Minibinder substitutions against a Bradyrhizobium proteic killer suppression protein

The target is the proteic killer suppression protein from Bradyrhizobium.

Target sequence: MIRNFKGKFAEPILQGRRVPKGFPANLAKVARRKLIMVDAATFLEALNSPPGNRLEALRGDLAGKHSIRINDQWRVVFRWTDAGPEDVEMIDYH

Starting binder sequence: QKEPPTLTFSLEDKDDKKKGKKGKGYYQFYLFEDEPDDKPTFLKDLKEDIEFLKKNFKKIKKRVGGKELKEFIDLAEKKYNKLKNQ

The two are predicted to dock like this:
Amino acid sequence: MIRNFKGKFAEPILQGRRVPKGFPANLAKVARRKLIMVDAATFLEALNSPPGNRLEALRGDLAGKHSIRINDQWRVVFRWTDAGPEDVEMIDYH
Amino acid sequence: QKEPPTLTFSLEDKDDKKKGKKGKGYYQFYLFEDEPDDKPTFLKDLKEDIEFLKKNFKKIKKRVGGKELKEFIDLAEKKYNKLKNQ
Repeated sequence: MIRNFKGKFAEPILQGRRVPKGFPANLAKVARRKLIMVDAATFLEALNSPPGNRLEALRGDLAGKHSIRINDQWRVVFRWTDAGPEDVEMIDYH
Repeated sequence: QKEPPTLTFSLEDKDDKKKGKKGKGYYQFYLFEDEPDDKPTFLKDLKEDIEFLKKNFKKIKKRVGGKELKEFIDLAEKKYNKLKNQ
């Protein structure tokens, strides 16, 4: 279960509320589905599936975090902890 | 909120468990029933899901049973074909 959110996009999208400005409205449902997967995951490796998630450990300034893919441009980024995923946010990732 | 139909299983073997690789080979697949807003992204992901399940059918059916697996795949293919033809 998601412990907390970062930024302004992930929480309203997961709740099915209005999409904040700055996130593509046409991706809201796809993004919500990915957030549901993050919220339901009981351990990190559960997010290797479905394969379209492209689960990846991040490097550099985001070291210690992971991402799953929304599309070619956007990802859900989070920090995995024993208590669940933390700092869940949507990032424009080229 | 109603959860979508979900298929969950593990293909983990003894060697993975011994090596502390708990959770490796764990799989969850979802069949979201509502209309997607970005159809190309949804269809690509759904097609990859179907291909994975079919490719590994024999292994997966040992974990979830052949009837449940076939029903999930049939529903997924119906959804894919319906959306593709819209």

All structures here are computational predictions, and all outcomes are calculated from their interfaces rather than measured.

Round 1 changes binder D to N at positions 37 and 49. Loop residue D37 lies against target N26, L27 and K29 and hydrogen bonds to the backbone of A28, K29 and V30, while D49, in helix 2, meets target P50. With both substitutions in place, predicted binding is weaker than for the starting design, which remains the parent. The variant cannot be placed reliably. An amide may suit backbone NH groups less than a carboxylate does, but either substitution could be responsible.

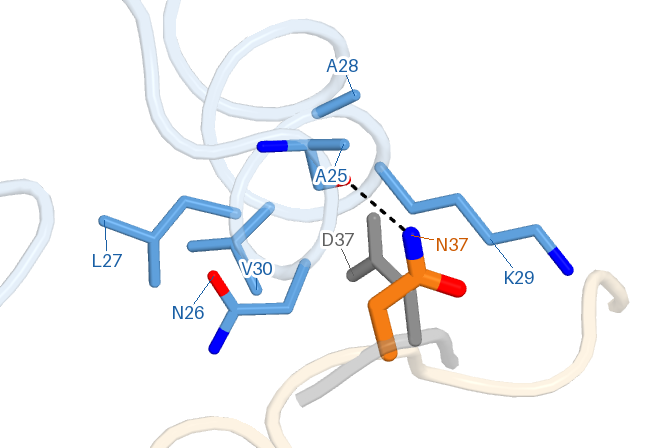
D to N at position 37 beside target A25 through V30, with the old side chain gray, the new one orange and target residues blue. Throughout, dashed lines are the polar contacts of just the one model drawn; the description keeps to bonds found in a majority of the models.

Round 2 changes G to N at binder position 23, a loop residue that grazes target F43 and E45. The substitution appears to have no real effect on predicted binding and is not kept. N23 rests against target F43, but the added contact brings no evident benefit.

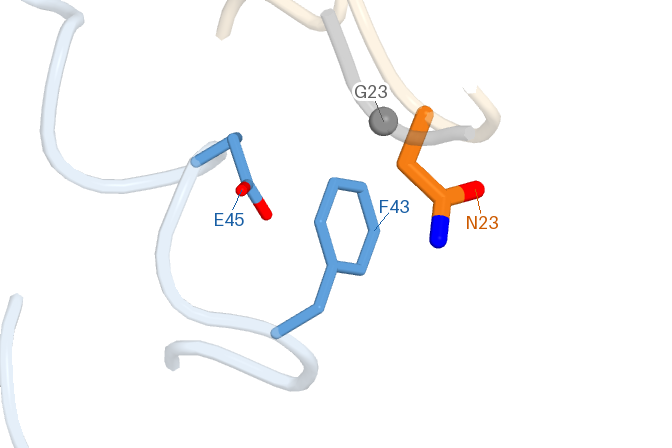
G to N at position 23, with target F43 and E45.

Round 3 changes E to I at binder position 35, a loop residue with a backbone hydrogen bond to target K29. The computed outcome for target engagement is a loss, and the parent stays. No dependable bound arrangement emerges. Branched, nonpolar isoleucine may disfavor the loop shape behind that bond.

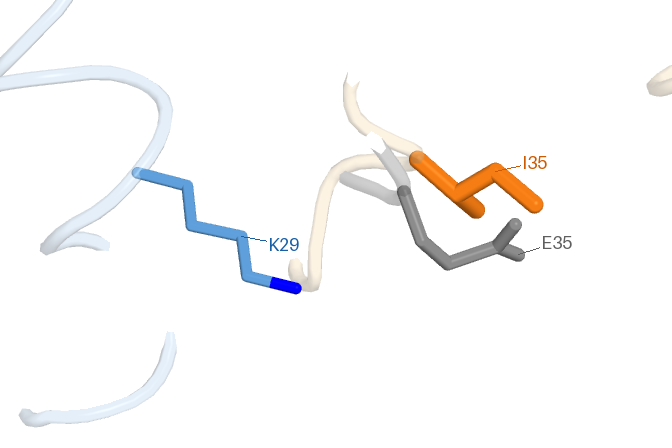
E to I at position 35, with target K29.

Round 4 changes D to N at binder position 38, where the loop touches target L27. The variant's predicted engagement likely fades, so it is dropped. Its position on the target is uncertain. Since the two side chains are similar in size, the negative charge probably matters.

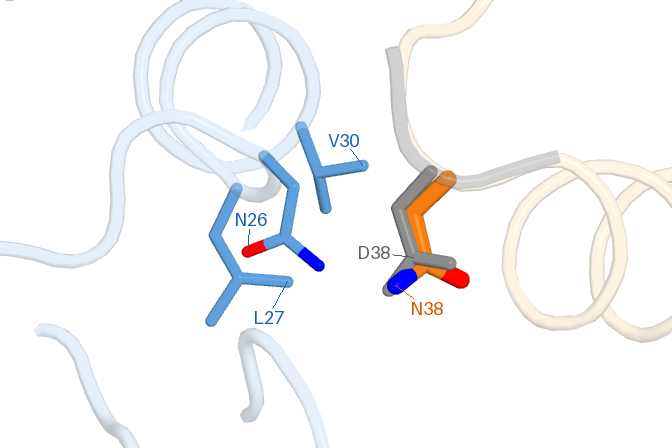
D to N at position 38, with target N26, L27 and V30.

Round 5 changes K to E at binder position 44 in helix 2, where the lysine sits near the similarly positive target R69. With glutamate in place, modelled binding is stronger, and the variant becomes the parent. E44 only brushes R69, so the gain probably comes from replacing repulsion with a compatible charge.

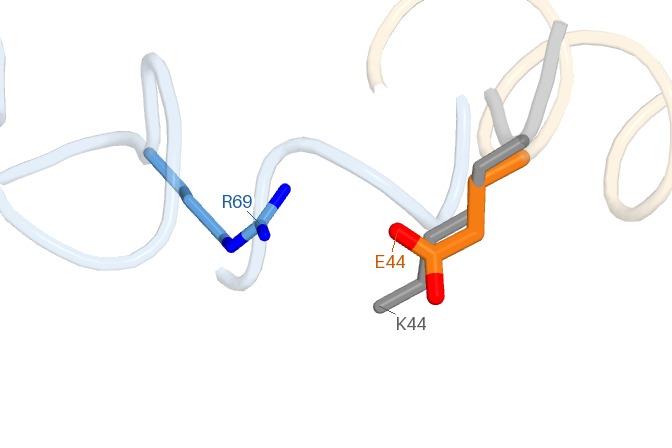
K to E at position 44, with target R69.

Round 6 changes binder F to Y at position 29, D to S at 34 and D to E at 38. F29, in strand 2, covers target S49, P50 and P51. D34 makes a salt bridge and a backbone hydrogen bond with target R33, and D38 touches target L27. The combination appears to impair predicted binding severely and is discarded. No convincing complex forms. Losing the salt bridge is a plausible cause, though it is not tested alone.

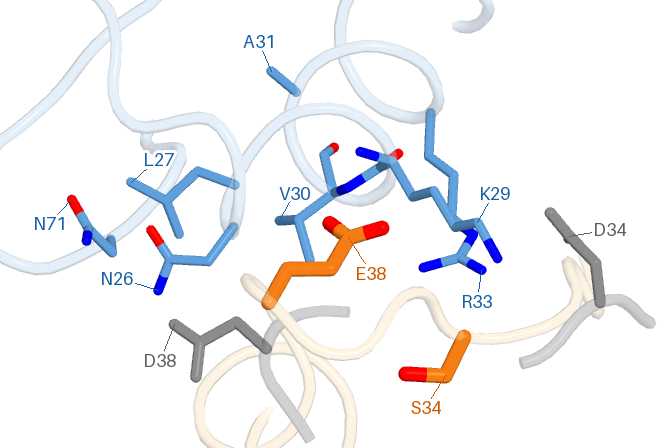
D to E at position 38 and D to S at 34, overlaid on the parent's pose, with target N26, L27, K29, V30, A31, R33 and N71.

Round 7 changes T to I at position 41 and F to A at 42 in binder helix 2. T41 skims target V30, R69, I70 and N71, and F42 leans on target R33. The predicted outcome is an improvement, and both substitutions carry forward. I41 settles against N71, while A42 hardly reaches R33. Better packing by isoleucine or extra room from alanine could explain the gain.

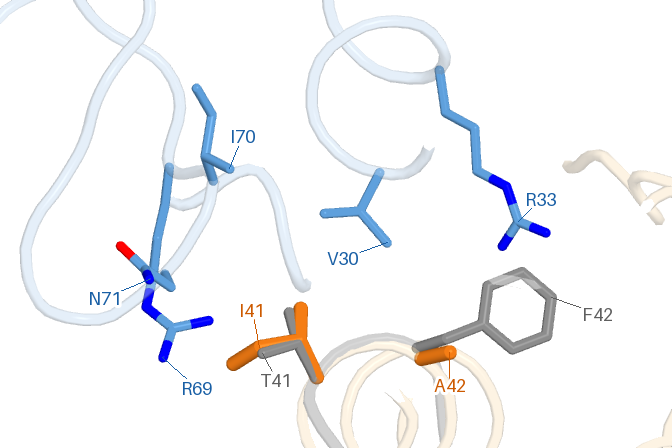
T to I at position 41 and F to A at 42, with target V30, R33, R69, I70 and N71.

Round 8 changes binder Q to N at position 28 and D to A at 38. Q28, in strand 2, has a backbone hydrogen bond to target S49, and D38 now contacts target L27 and V30. Modelled engagement likely fades sharply, and the parent stands. The variant has no reliable placement. Removing the charge at 38 may hurt, as in round 4, but position 28 could also contribute.

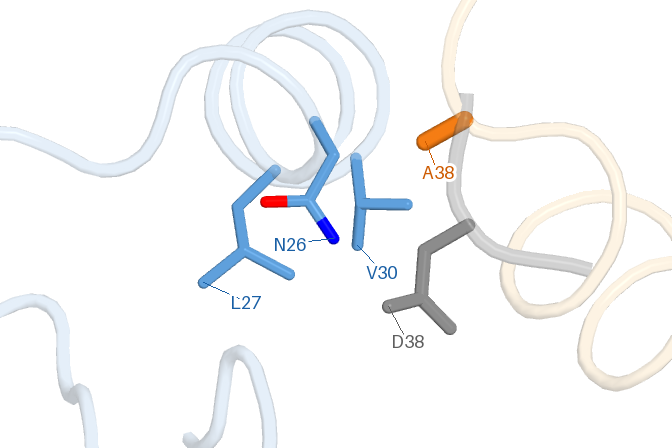
D to A at position 38, with target N26, L27 and V30.

Round 9 changes binder Q to F at position 28 and F to K at 29. Q28 makes its backbone hydrogen bond to target S49, and F29 lies over target S49, P50 and P51. With this pair in place, predicted binding is far weaker than for the parent, and neither is kept. The bound arrangement is unresolved. Lysine is probably a poor replacement for an aromatic ring against prolines, although added bulk at 28 may also interfere.

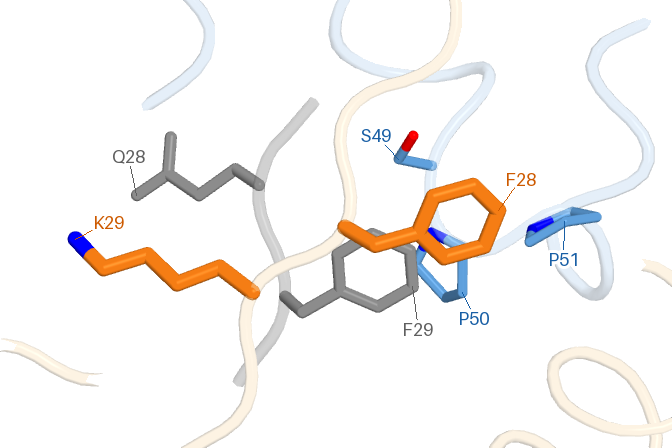
Q to F at position 28 and F to K at 29, with target S49, P50 and P51.

Round 10 changes K to F at position 22 and P to M at 36, both in binder loops. K22 rests on target F43, and P36 lightly touches target V30 and R33. The pair appears to impair computed binding greatly and is dropped. No trustworthy complex is available to explain why. Proline may help hold the loop in shape for D37, but its role is not isolated.

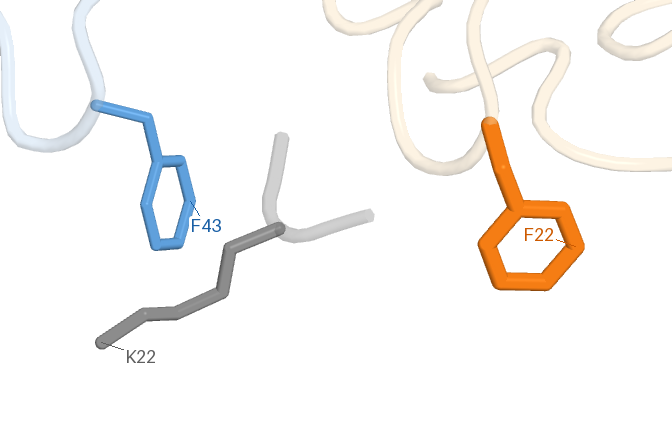
K to F at position 22, overlaid on the parent's pose, with target F43.

Round 11 changes D to F at binder position 45 in helix 2, where the aspartate forms a salt bridge with target K34. The predicted outcome for engagement is an improvement, making this the parent. F45 nestles against target K34, G52 and I70. Burying a ring against isoleucine and the hydrocarbon part of lysine seems to be worth more than the charge pair.

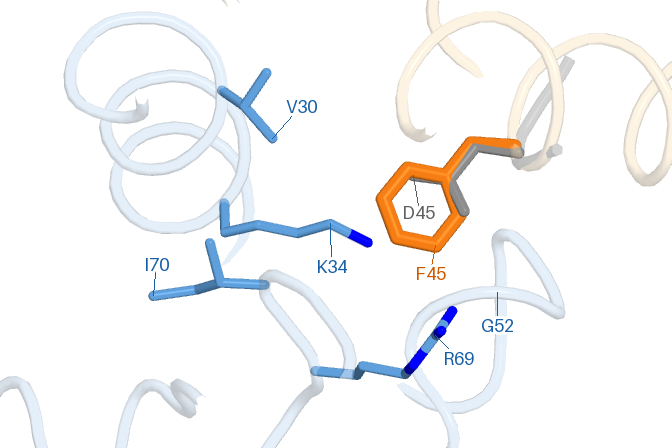
D to F at position 45, with target V30, K34, G52, R69 and I70.

Round 12 changes D to Y at binder position 37. The aspartate contacts target N26, L27 and K29 and hydrogen bonds to the backbone from L27 through V30. Predicted engagement likely falls steeply, and D37 is retained. The variant finds no clear position on the target. Tyrosine presumably cannot reproduce the bonds of a compact carboxylate near the start of a target helix.

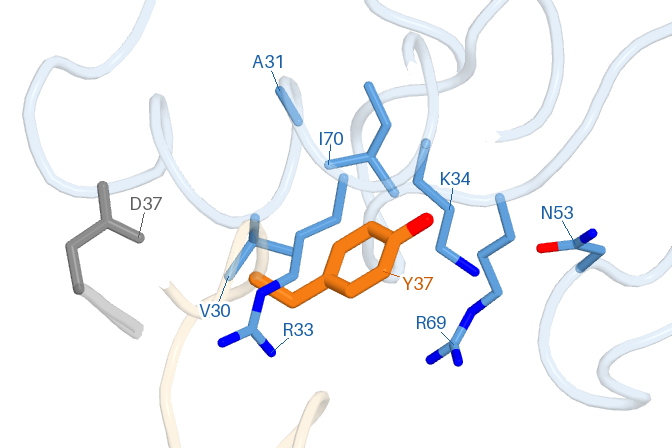
D to Y at position 37, overlaid on the parent's pose, with target V30, A31, R33, K34, N53, R69 and I70.

Round 13 changes binder D to E at position 15, F to W at 45 and N to L at 56. F45 touches target K34, G52 and I70, while D15 in helix 1 and N56 in helix 2 have no consistent target contact. With all three in place, modelled binding is stronger, and the variant becomes the parent. W45 contacts target V30, R33, K34 and I70, whereas E15 and L56 still make no lasting contact. Elsewhere, binder K2 gains a backbone hydrogen bond to target R32, binder P4 meets target R32 and I36, and binder Y27 loosens from target S49. The larger ring is a likely contributor, but it is not tested alone.

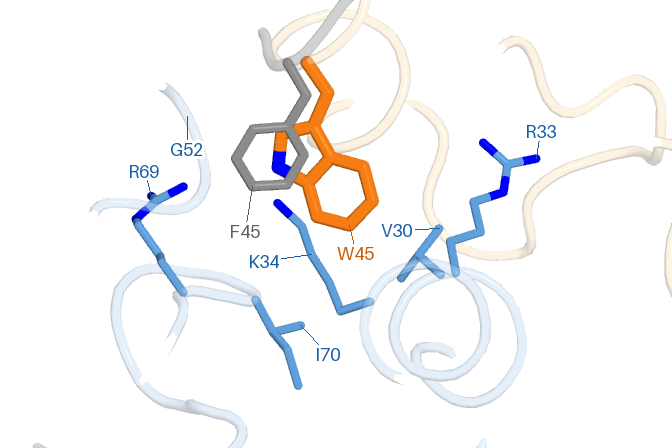
F to W at position 45, with target V30, R33, K34, G52, R69 and I70.

Round 14 changes binder Y to L at position 27 and I to S at 41. Y27, in strand 2, grazes target S49, and I41 sits against target V30 and N71. The substitutions appear to impair predicted binding heavily, so the parent stays. The complex cannot be modelled with confidence. Small, polar serine may give up useful packing, though losing the strand's tyrosine could matter too.

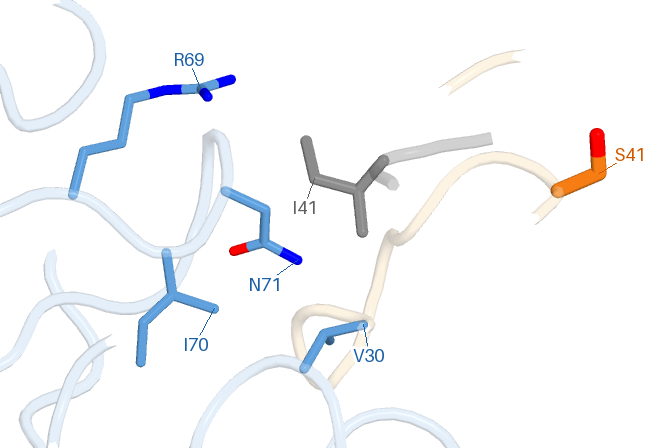
I to S at position 41, overlaid on the parent's pose, with target V30, R69, I70 and N71.

Round 15 changes D to H at binder position 37, which touches target N26, L27 and K29 and bonds to the backbone of A28, K29 and V30. The computed outcome is a large loss, and the variant is set aside. No reliable binding mode is found. Like tyrosine, histidine is bulkier than aspartate and lacks the negative charge this site seems to favor.

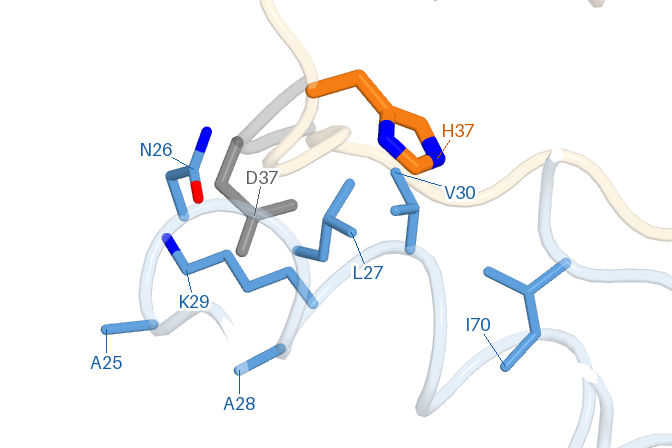
D to H at position 37, overlaid on the parent's pose, with target A25 through V30 and I70.

Round 16 changes binder I to T at position 41 and K to L at 79. I41 contacts target V30 and N71, while K79, in helix 3, has no persistent target contact. Predicted engagement likely fades greatly, and the parent is kept. The variant's placement is uncertain. Together with rounds 7 and 14, this suggests a preference for isoleucine at 41, although each comparison includes another substitution.

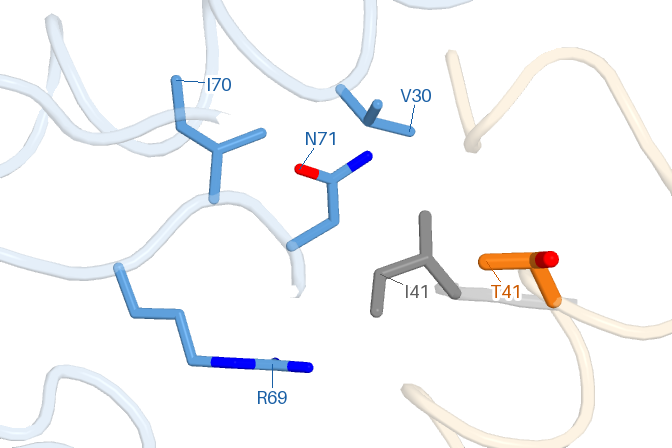
I to T at position 41, overlaid on the parent's pose, with target V30, R69, I70 and N71.

The best design comes from round 13 and is predicted to bind far better than the start, with a confidently modelled interface. It carries D to E at position 15, T to I at 41, F to A at 42, K to E at 44, D to W at 45 and N to L at 56.

Final binder sequence: QKEPPTLTFSLEDKEDKKKGKKGKGYYQFYLFEDEPDDKPIALEWLKEDIEFLKKLFKKIKKRVGGKELKEFIDLAEKKYNKLKNQ

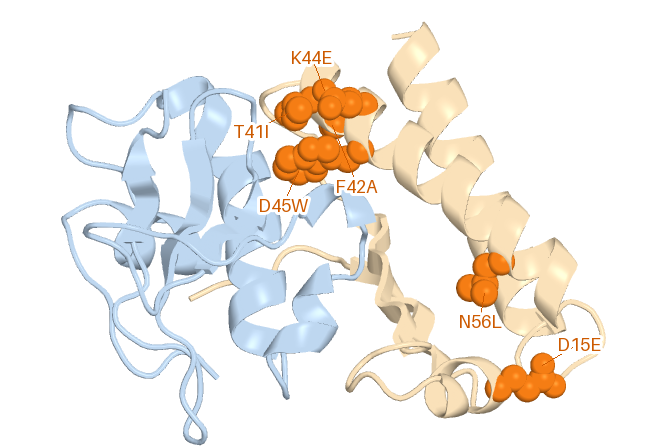
The whole final complex, with the target pale blue, the binder pale orange and side chains that differ from the start as orange spheres.

The predictions favor an acidic binder loop, with D37 bonding to the target backbone at A28 to V30, supported by E35 and D38, and with D34 paired to target R33. In binder helix 2, they favor a large aromatic at 45 against target K34 and I70, and probably isoleucine at 41, which arrived with alanine at 42. They also prefer glutamate to lysine at 44. In the final model E44 forms a salt bridge with target R69, as binder E48 does with target R54.

Binder strand 2 supplies aromatic packing, with Y26 on target F43 and A46, F29 on P50 and P51, Y30 on M37 and P50, and F32 on R33, I36 and M37. Of these rings only F29 is varied, and never alone, so their value is mostly inferred from the structures. The predictions argue against bulky rings at binder position 37, neutralizing the loop's acids, placing positive charge beside target R69 and, less certainly, small polar residues at binder position 41.